# Editing a nanobody against a hemerythrin-like protein

The target, a hemerythrin-like domain-containing protein from the Bacteroidota/Chlorobiota group: MKHFNWKKIYDTGIVEIDKQHRHLFEIANAFYDELFSETSVPDNKKIFKILENLKDFSEFHCKYEKKIYPSEIVQQFFNIENMLVERIEELKDLYKSNNIIVLYGFAEFLRKWLLKHILILNAKDFKELLKKETFSLSCN

The starting nanobody: QVQLVESGGGLVRTGGSLRLSCAASGSIFTFYNVKWYRQAPGLQREWIATISFRDSVSYASSVEGRFTGSRENEETVYLYLNNLEPEDTAVYYCEVWVTATARNYWGQGTQVTVSS

A model of the two together, with the target as the first chain:
Amino acid sequence: MKHFNWKKIYDTGIVEIDKQHRHLFEIANAFYDELFSETSVPDNKKIFKILENLKDFSEFHCKYEKKIYPSEIVQQFFNIENMLVERIEELKDLYKSNNIIVLYGFAEFLRKWLLKHILILNAKDFKELLKKETFSLSCN
Amino acid sequence: QVQLVESGGGLVRTGGSLRLSCAASGSIFTFYNVKWYRQAPGLQREWIATISFRDSVSYASSVEGRFTGSRENEETVYLYLNNLEPEDTAVYYCEVWVTATARNYWGQGTQVTVSS
């Protein structure tokens, strides 16, 4: 049974965003599967590979969302994405001592981050803010 | 399951060029990095390039400036081999680490032979 199941209410209606959000779920499920495996202890190499994929994809996803939602006010809603990358780097440093408790702490952070990120894009307040913003899409 | 198939190898003279391709079952290259490796007889497999799903490419120093990687689409990547030298003779492999299965997937390889 997967730890994160896609629900129709998560769809934004923007095909590329929805594809990227589903991929975030795929990475999160892989992290949880490795961490909470009933048959083995977590494999450090797999954990680091999953974390690198999560970091790399999150950076890509954040940049893509900033292009889709160019308003500076709207982009403040996405500043928490930088916190994910920073937390992954912090986790990689802390986990060098093989302290599994830091992995469990990150698992809880990741769950909250992921669900908050997806739900905020579908909130009525966010959608109303988008309707008020009229910015050029040509920003770098 | 993920299947990768390399093609485009062959026999070329020193200074020649080849285009290798790596084709995948399904659209896995949409969000996954593709790595190229090569293995000369009797040697260990050597990483030579990584083609990011973001379309950026990194290279080993031994091939930088001569080899160029690109992603064509969600199913196909290329590696352009230019200014080939006899030392480039090897079997070339593509590889993807798939997060969902936590596994490496390799193609069968394509032979590149560079004659003097």

The site is helical, spanning target residues E16 to A30 and K46 to K63. It offers aromatic F57 and F60 and aliphatic I27 and I50 amid polar and charged side chains. Numbering is sequential along each chain, not by an antibody scheme.

Nothing here rests on binding measurements; every structure and outcome is predicted. Each design is compared with the parent sequence, the best so far.

## F31M and N104H

Q: Binder F31, in CDR1, lies against target K19, Q20, H23, F57 and F60, while N104, in CDR3, grazes K49. What do F31M and N104H do?

A: The design ranks far worse and has no reliable placement. Losing the well-surrounded ring is a plausible cause, though the edits are not separated.

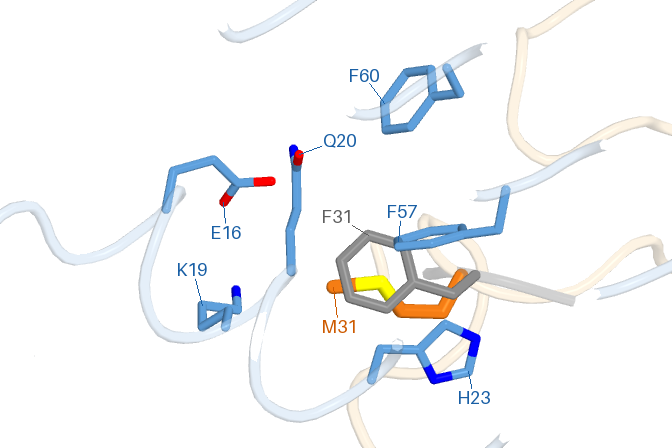
F31M near target H23, F57 and F60, with the old side chain gray, the new one orange and target residues blue. These views use one predicted model apiece and draw its polar contacts as dashes; the text goes by what most predictions agree on, which may be fewer bonds.

## R54S

Q: In CDR2, binder R54 hydrogen-bonds to the backbone of target D56 and rests on F60. How does R54S fare?

A: The modelled interaction gets weaker. Serine only brushes F60 and loses the hydrogen bond, probably for lack of reach.

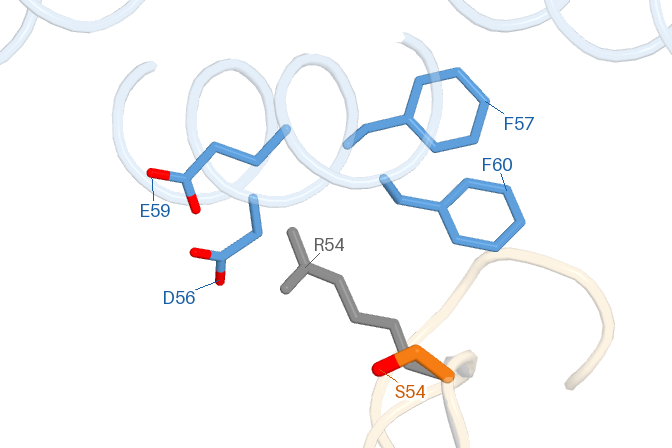
R54S beside target D56, E59 and F60.

## F31D, R54H, W97Q and A102Y

Q: Binder F31 and R54 share target F60. In CDR3, W97 contacts K49, I50 and N53, and A102 skims K46. What follows from F31D, R54H, W97Q and A102Y?

A: This design is far inferior by the score, with no dependable binding geometry. Trading two aromatic rings for polar groups may remove too much packing.

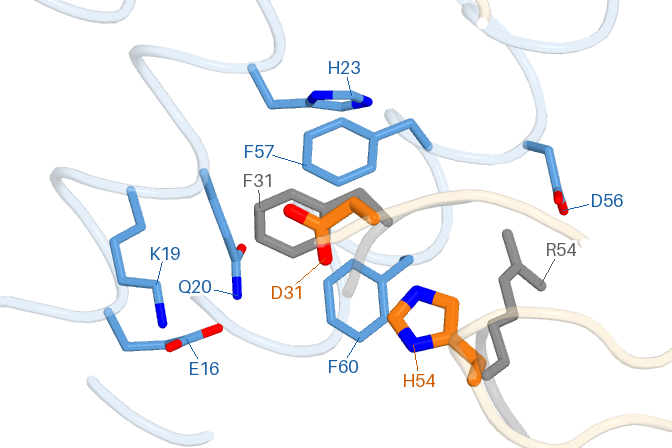
R54H and F31D, overlaid on the earlier pose, near target H23, D56 and F60.

## F31Y

Q: Binder F31 sits among target K19, Q20, H23, F57 and F60. What does F31Y change?

A: It ranks better and becomes the parent sequence. Y31 keeps these neighbors except K19 and hydrogen-bonds to E16. Tyrosine seems to preserve the ring's fit while offering a hydroxyl to the acid.

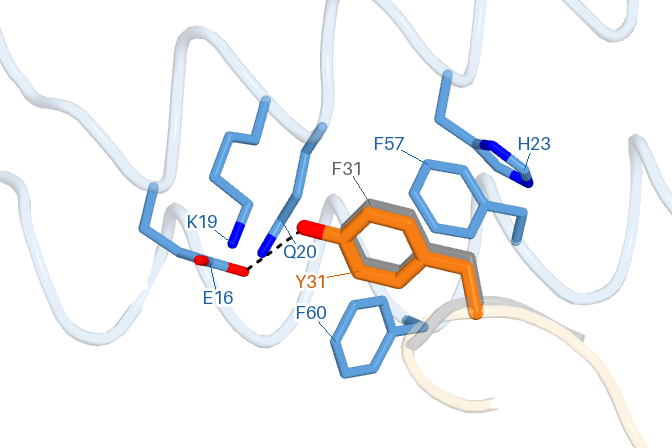
F31Y among target E16, H23, F57 and F60.

## W97K

Q: Binder W97 now leans on target K49. What happens with W97K?

A: The modelled interaction gets much weaker, and the pose is uncertain. A broad ring can cover lysine's hydrocarbon stem, whereas another lysine likely packs poorly and repels it.

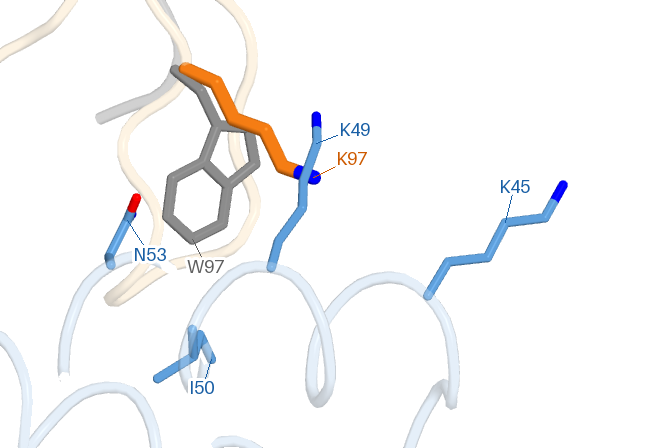
W97K, overlaid on the earlier pose, near target K49, I50 and N53.

## Y31S, F53L, R54S and N104T

Q: Binder Y31 and F53 (CDR2) both touch target F57 and F60, R54 forms a salt bridge with D56, and N104 grazes K49. How do Y31S, F53L, R54S and N104T fare?

A: Together they rank far worse, leaving no trustworthy complex. R54S already hurt alone, and removing both rings probably adds to the cost.

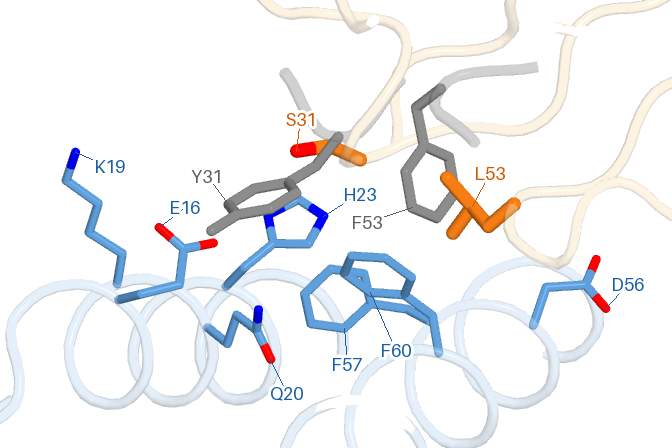
Y31S and F53L near target E16, F57 and F60.

## Y31M

Q: Binder Y31 bonds to target E16 and nestles against Q20, H23, F57 and F60. What does Y31M do alone?

A: The result is far inferior by the score, with no convincing pose. Methionine is hydrophobic but flexible, which suggests that this spot needs a flat ring.

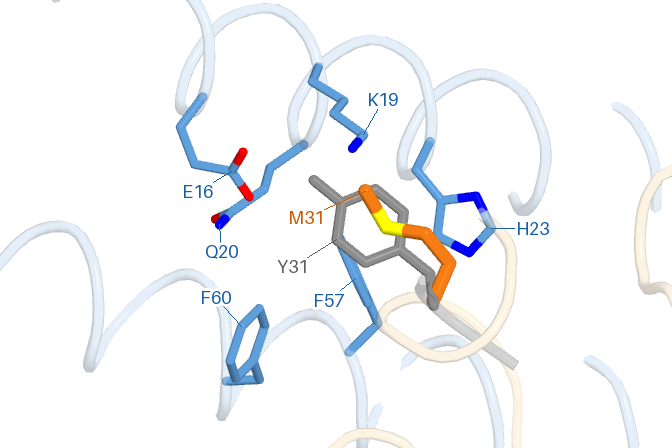
Y31M near target E16, H23, F57 and F60.

## N33P and F53Y

Q: Binder N33, in CDR1, has no lasting target contact, while F53 meets F57 and F60. What comes of N33P with F53Y?

A: The pair ranks far worse and cannot be placed reliably. Proline may alter the loop's shape, but the contacts do not explain the result.

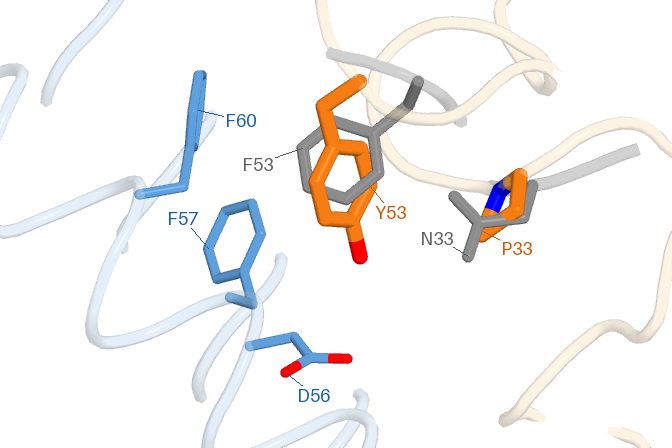
F53Y and N33P near target D56, F57 and F60.

## F53V

Q: Binder F53 presses against target F57 and F60. What is the effect of F53V?

A: The modelled interaction weakens sharply, and no clear pose emerges. Valine is probably too short to replace the ring-to-ring contact.

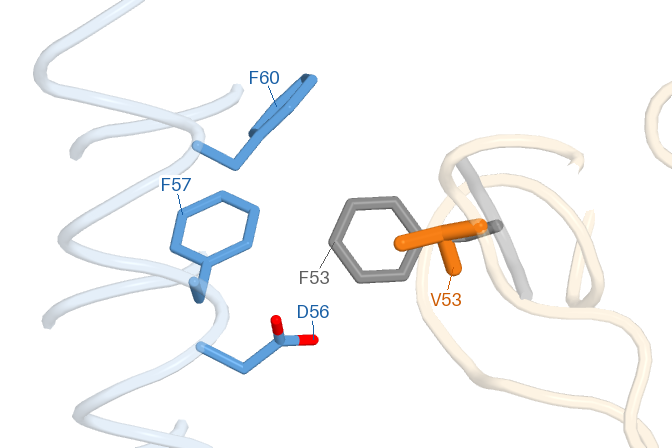
F53V, overlaid on the earlier pose, near target F57 and F60.

## Y31W

Q: Binder Y31 reaches target E16, Q20, H23, F57 and F60. How does Y31W compare?

A: It ranks about level, so the parent sequence stays. W31 gives up E16 and F60 but gains K19. Its larger ring may make up for the missing hydrogen bond.

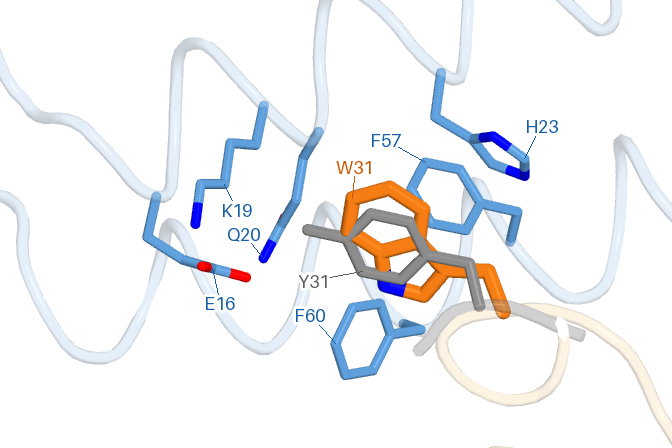
Y31W among target K19, Q20, H23 and F57.

## Y32L and F53Y

Q: Binder Y32, in CDR1, touches target H23 and hydrogen-bonds to E26, while F53 contacts F57 and F60. What do Y32L and F53Y bring?

A: The score is essentially unchanged, and neither edit is kept. L32 makes no lasting contact, while Y53 retains both rings and hydrogen-bonds to the F57 backbone. The effects may cancel, or both may be small.

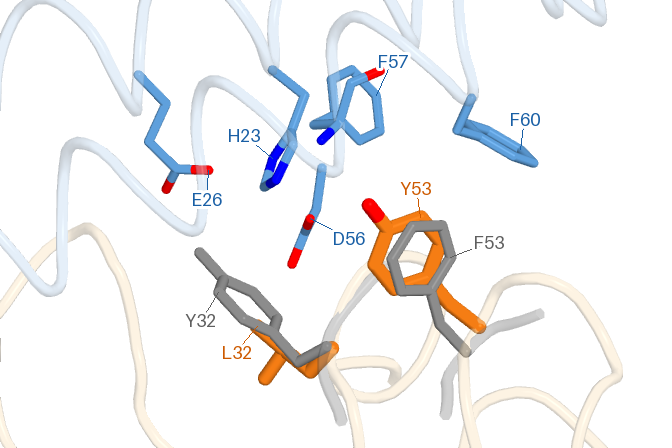
F53Y and Y32L near target H23, E26, F57 and F60.

## W97F and T99V

Q: In CDR3, binder W97 rests on target K49, while T99 touches I27 and hydrogen-bonds to N53. How do W97F and T99V fare?

A: The modelled interaction gets stronger, and both edits enter the parent sequence. F97 contacts K49 and I50, V99 contacts I27 and I50, and binder N104 gains a hydrogen bond to K49. Better hydrophobic packing plausibly outweighs the lost N53 bond, though neither edit can be credited alone.

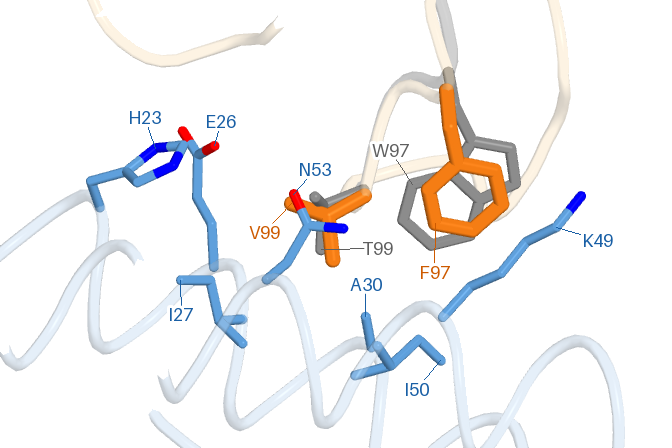
T99V and W97F near target I27, K49, I50 and N53.

## Y32R, N33P, F53Y and R54S

Q: Binder Y32 touches target H23, N33 grazes D56, F53 meets D56, F57 and F60, and R54 now pairs with E59 and rests on F60. What follows from Y32R, N33P, F53Y and R54S?

A: The design is superior by the score, and all four edits carry forward. R32 makes only glancing contacts, P33 lies against N53 and D56, Y53 forms a backbone hydrogen bond with D56, and both Y53 and S54 touch F60. Binder K35 and E95 gain salt bridges to target E52 and K49, respectively, while V99 trades I50 for E26.

R54S alone and N33P with F53Y ranked worse earlier, so context matters. The combination may reseat the nanobody and bring those charges together.

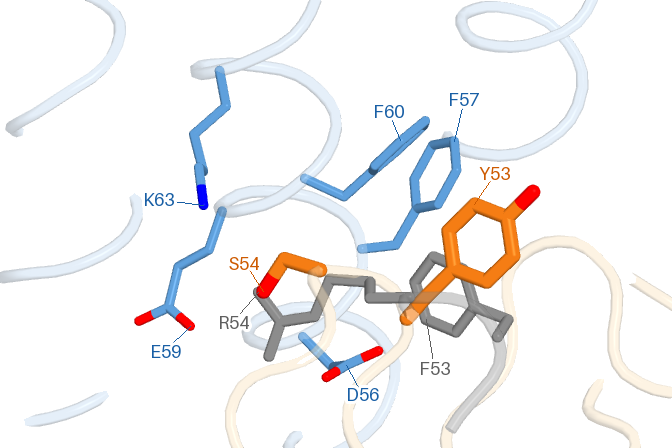
F53Y and R54S near target D56, E59 and F60.

## Y31I, S52R, F97Y and A102V

Q: Binder Y31 bonds to target E16, S52 (CDR2) brushes D56, F97 covers K49 and I50, and A102 skims K46. What do Y31I, S52R, F97Y and A102V do?

A: They rank far worse, with no credible pose. Losing the ring at 31 fits the Y31M result, but the other edits may contribute.

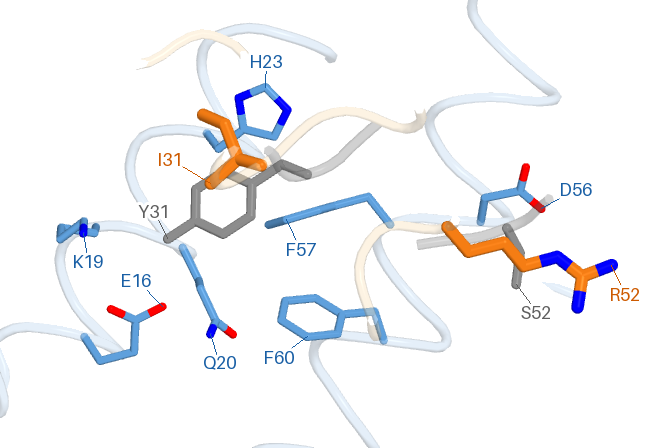
Y31I and S52R near target E16, D56, F57 and F60.

## Y31I, Y53F, F97D and A102D

Q: Binder Y31 and Y53 share target F60, F97 lies on K49 and I50, and A102 grazes K46. How do Y31I, Y53F, F97D and A102D compare?

A: The modelled interaction is much weaker and its geometry unresolved. Any attraction between the aspartates and target lysines apparently cannot offset the lost rings at 31 and 97.

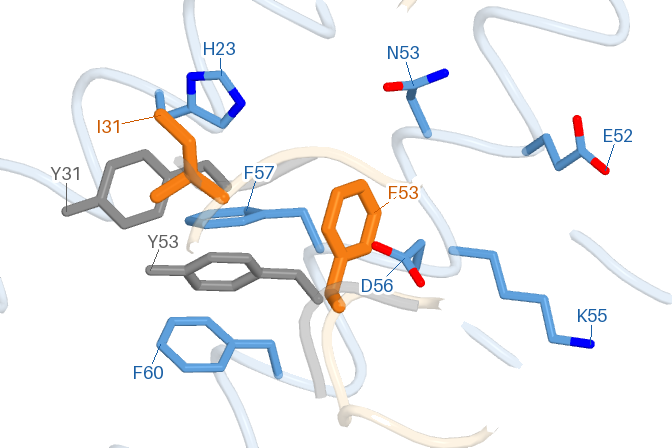
Y31I and Y53F, overlaid on the earlier pose, near target H23, D56, F57 and F60.

## R32S, Y53W, S54T and E95K

Q: Binder R32 brushes target H23, E26, N53 and D56, Y53 and S54 touch F60, and E95 (CDR3) pairs with K49. What comes of R32S, Y53W, S54T and E95K?

A: By the score, the design is far inferior. S32 has no lasting contact, W53 and T54 still meet F60, and K95 sits near the like-charged K49. Binder K35 also loses its bridge to E52, although E74 gains one to K19. Charge repulsion is a likely contributor, but it is not isolated.

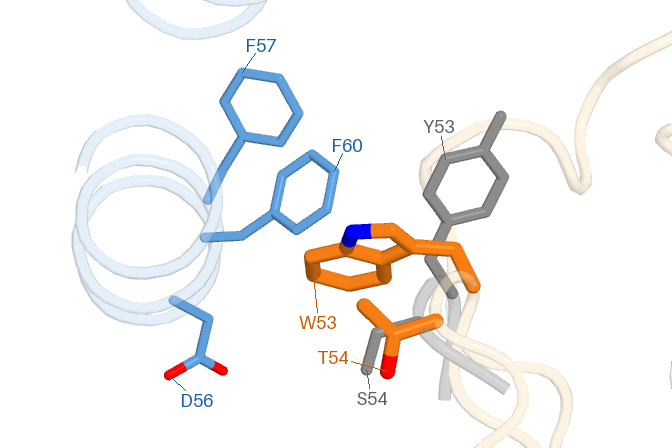
Y53W and S54T near target D56, F57 and F60, with the old binder overlaid on the new pose.

## What the target wants

The best design carries F31Y, Y32R, N33P, F53Y, R54S, W97F and T99V. It ranks far better than the start, and its predicted interface is moderately confident.

Its sequence: QVQLVESGGGLVRTGGSLRLSCAASGSIFTYRPVKWYRQAPGLQREWIATISYSDSVSYASSVEGRFTGSRENEETVYLYLNNLEPEDTAVYYCEVFVVATARNYWGQGTQVTVSS

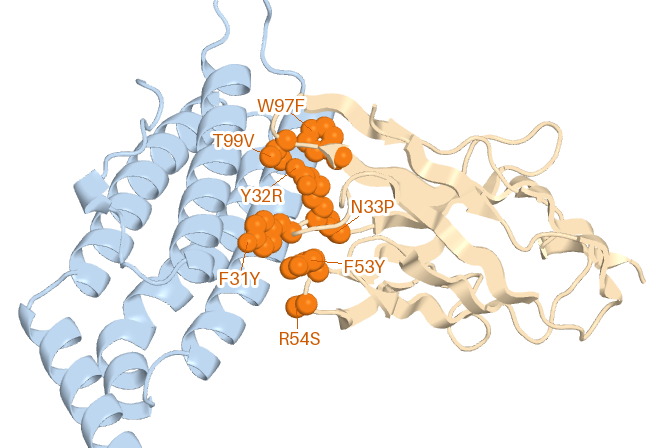
The final complex, with the target pale blue, the binder pale orange and side chains changed from the start as orange spheres.

The predictions favor an aromatic at binder position 31, where tyrosine or tryptophan fits against target Q20, H23 and F57. They also favor phenylalanine or tyrosine at 53, beside F60, and the pairing of F97 with V99 over K49, I50 and I27. Around this packing, binder K35 and E95 complement target E52 and K49, and N104 hydrogen-bonds to K49.

They disfavor non-aromatic residues at 31, valine at 53 and lysine at 97, and probably lysine at 95. P33 and S54 are favored only as part of the combination that brought them in.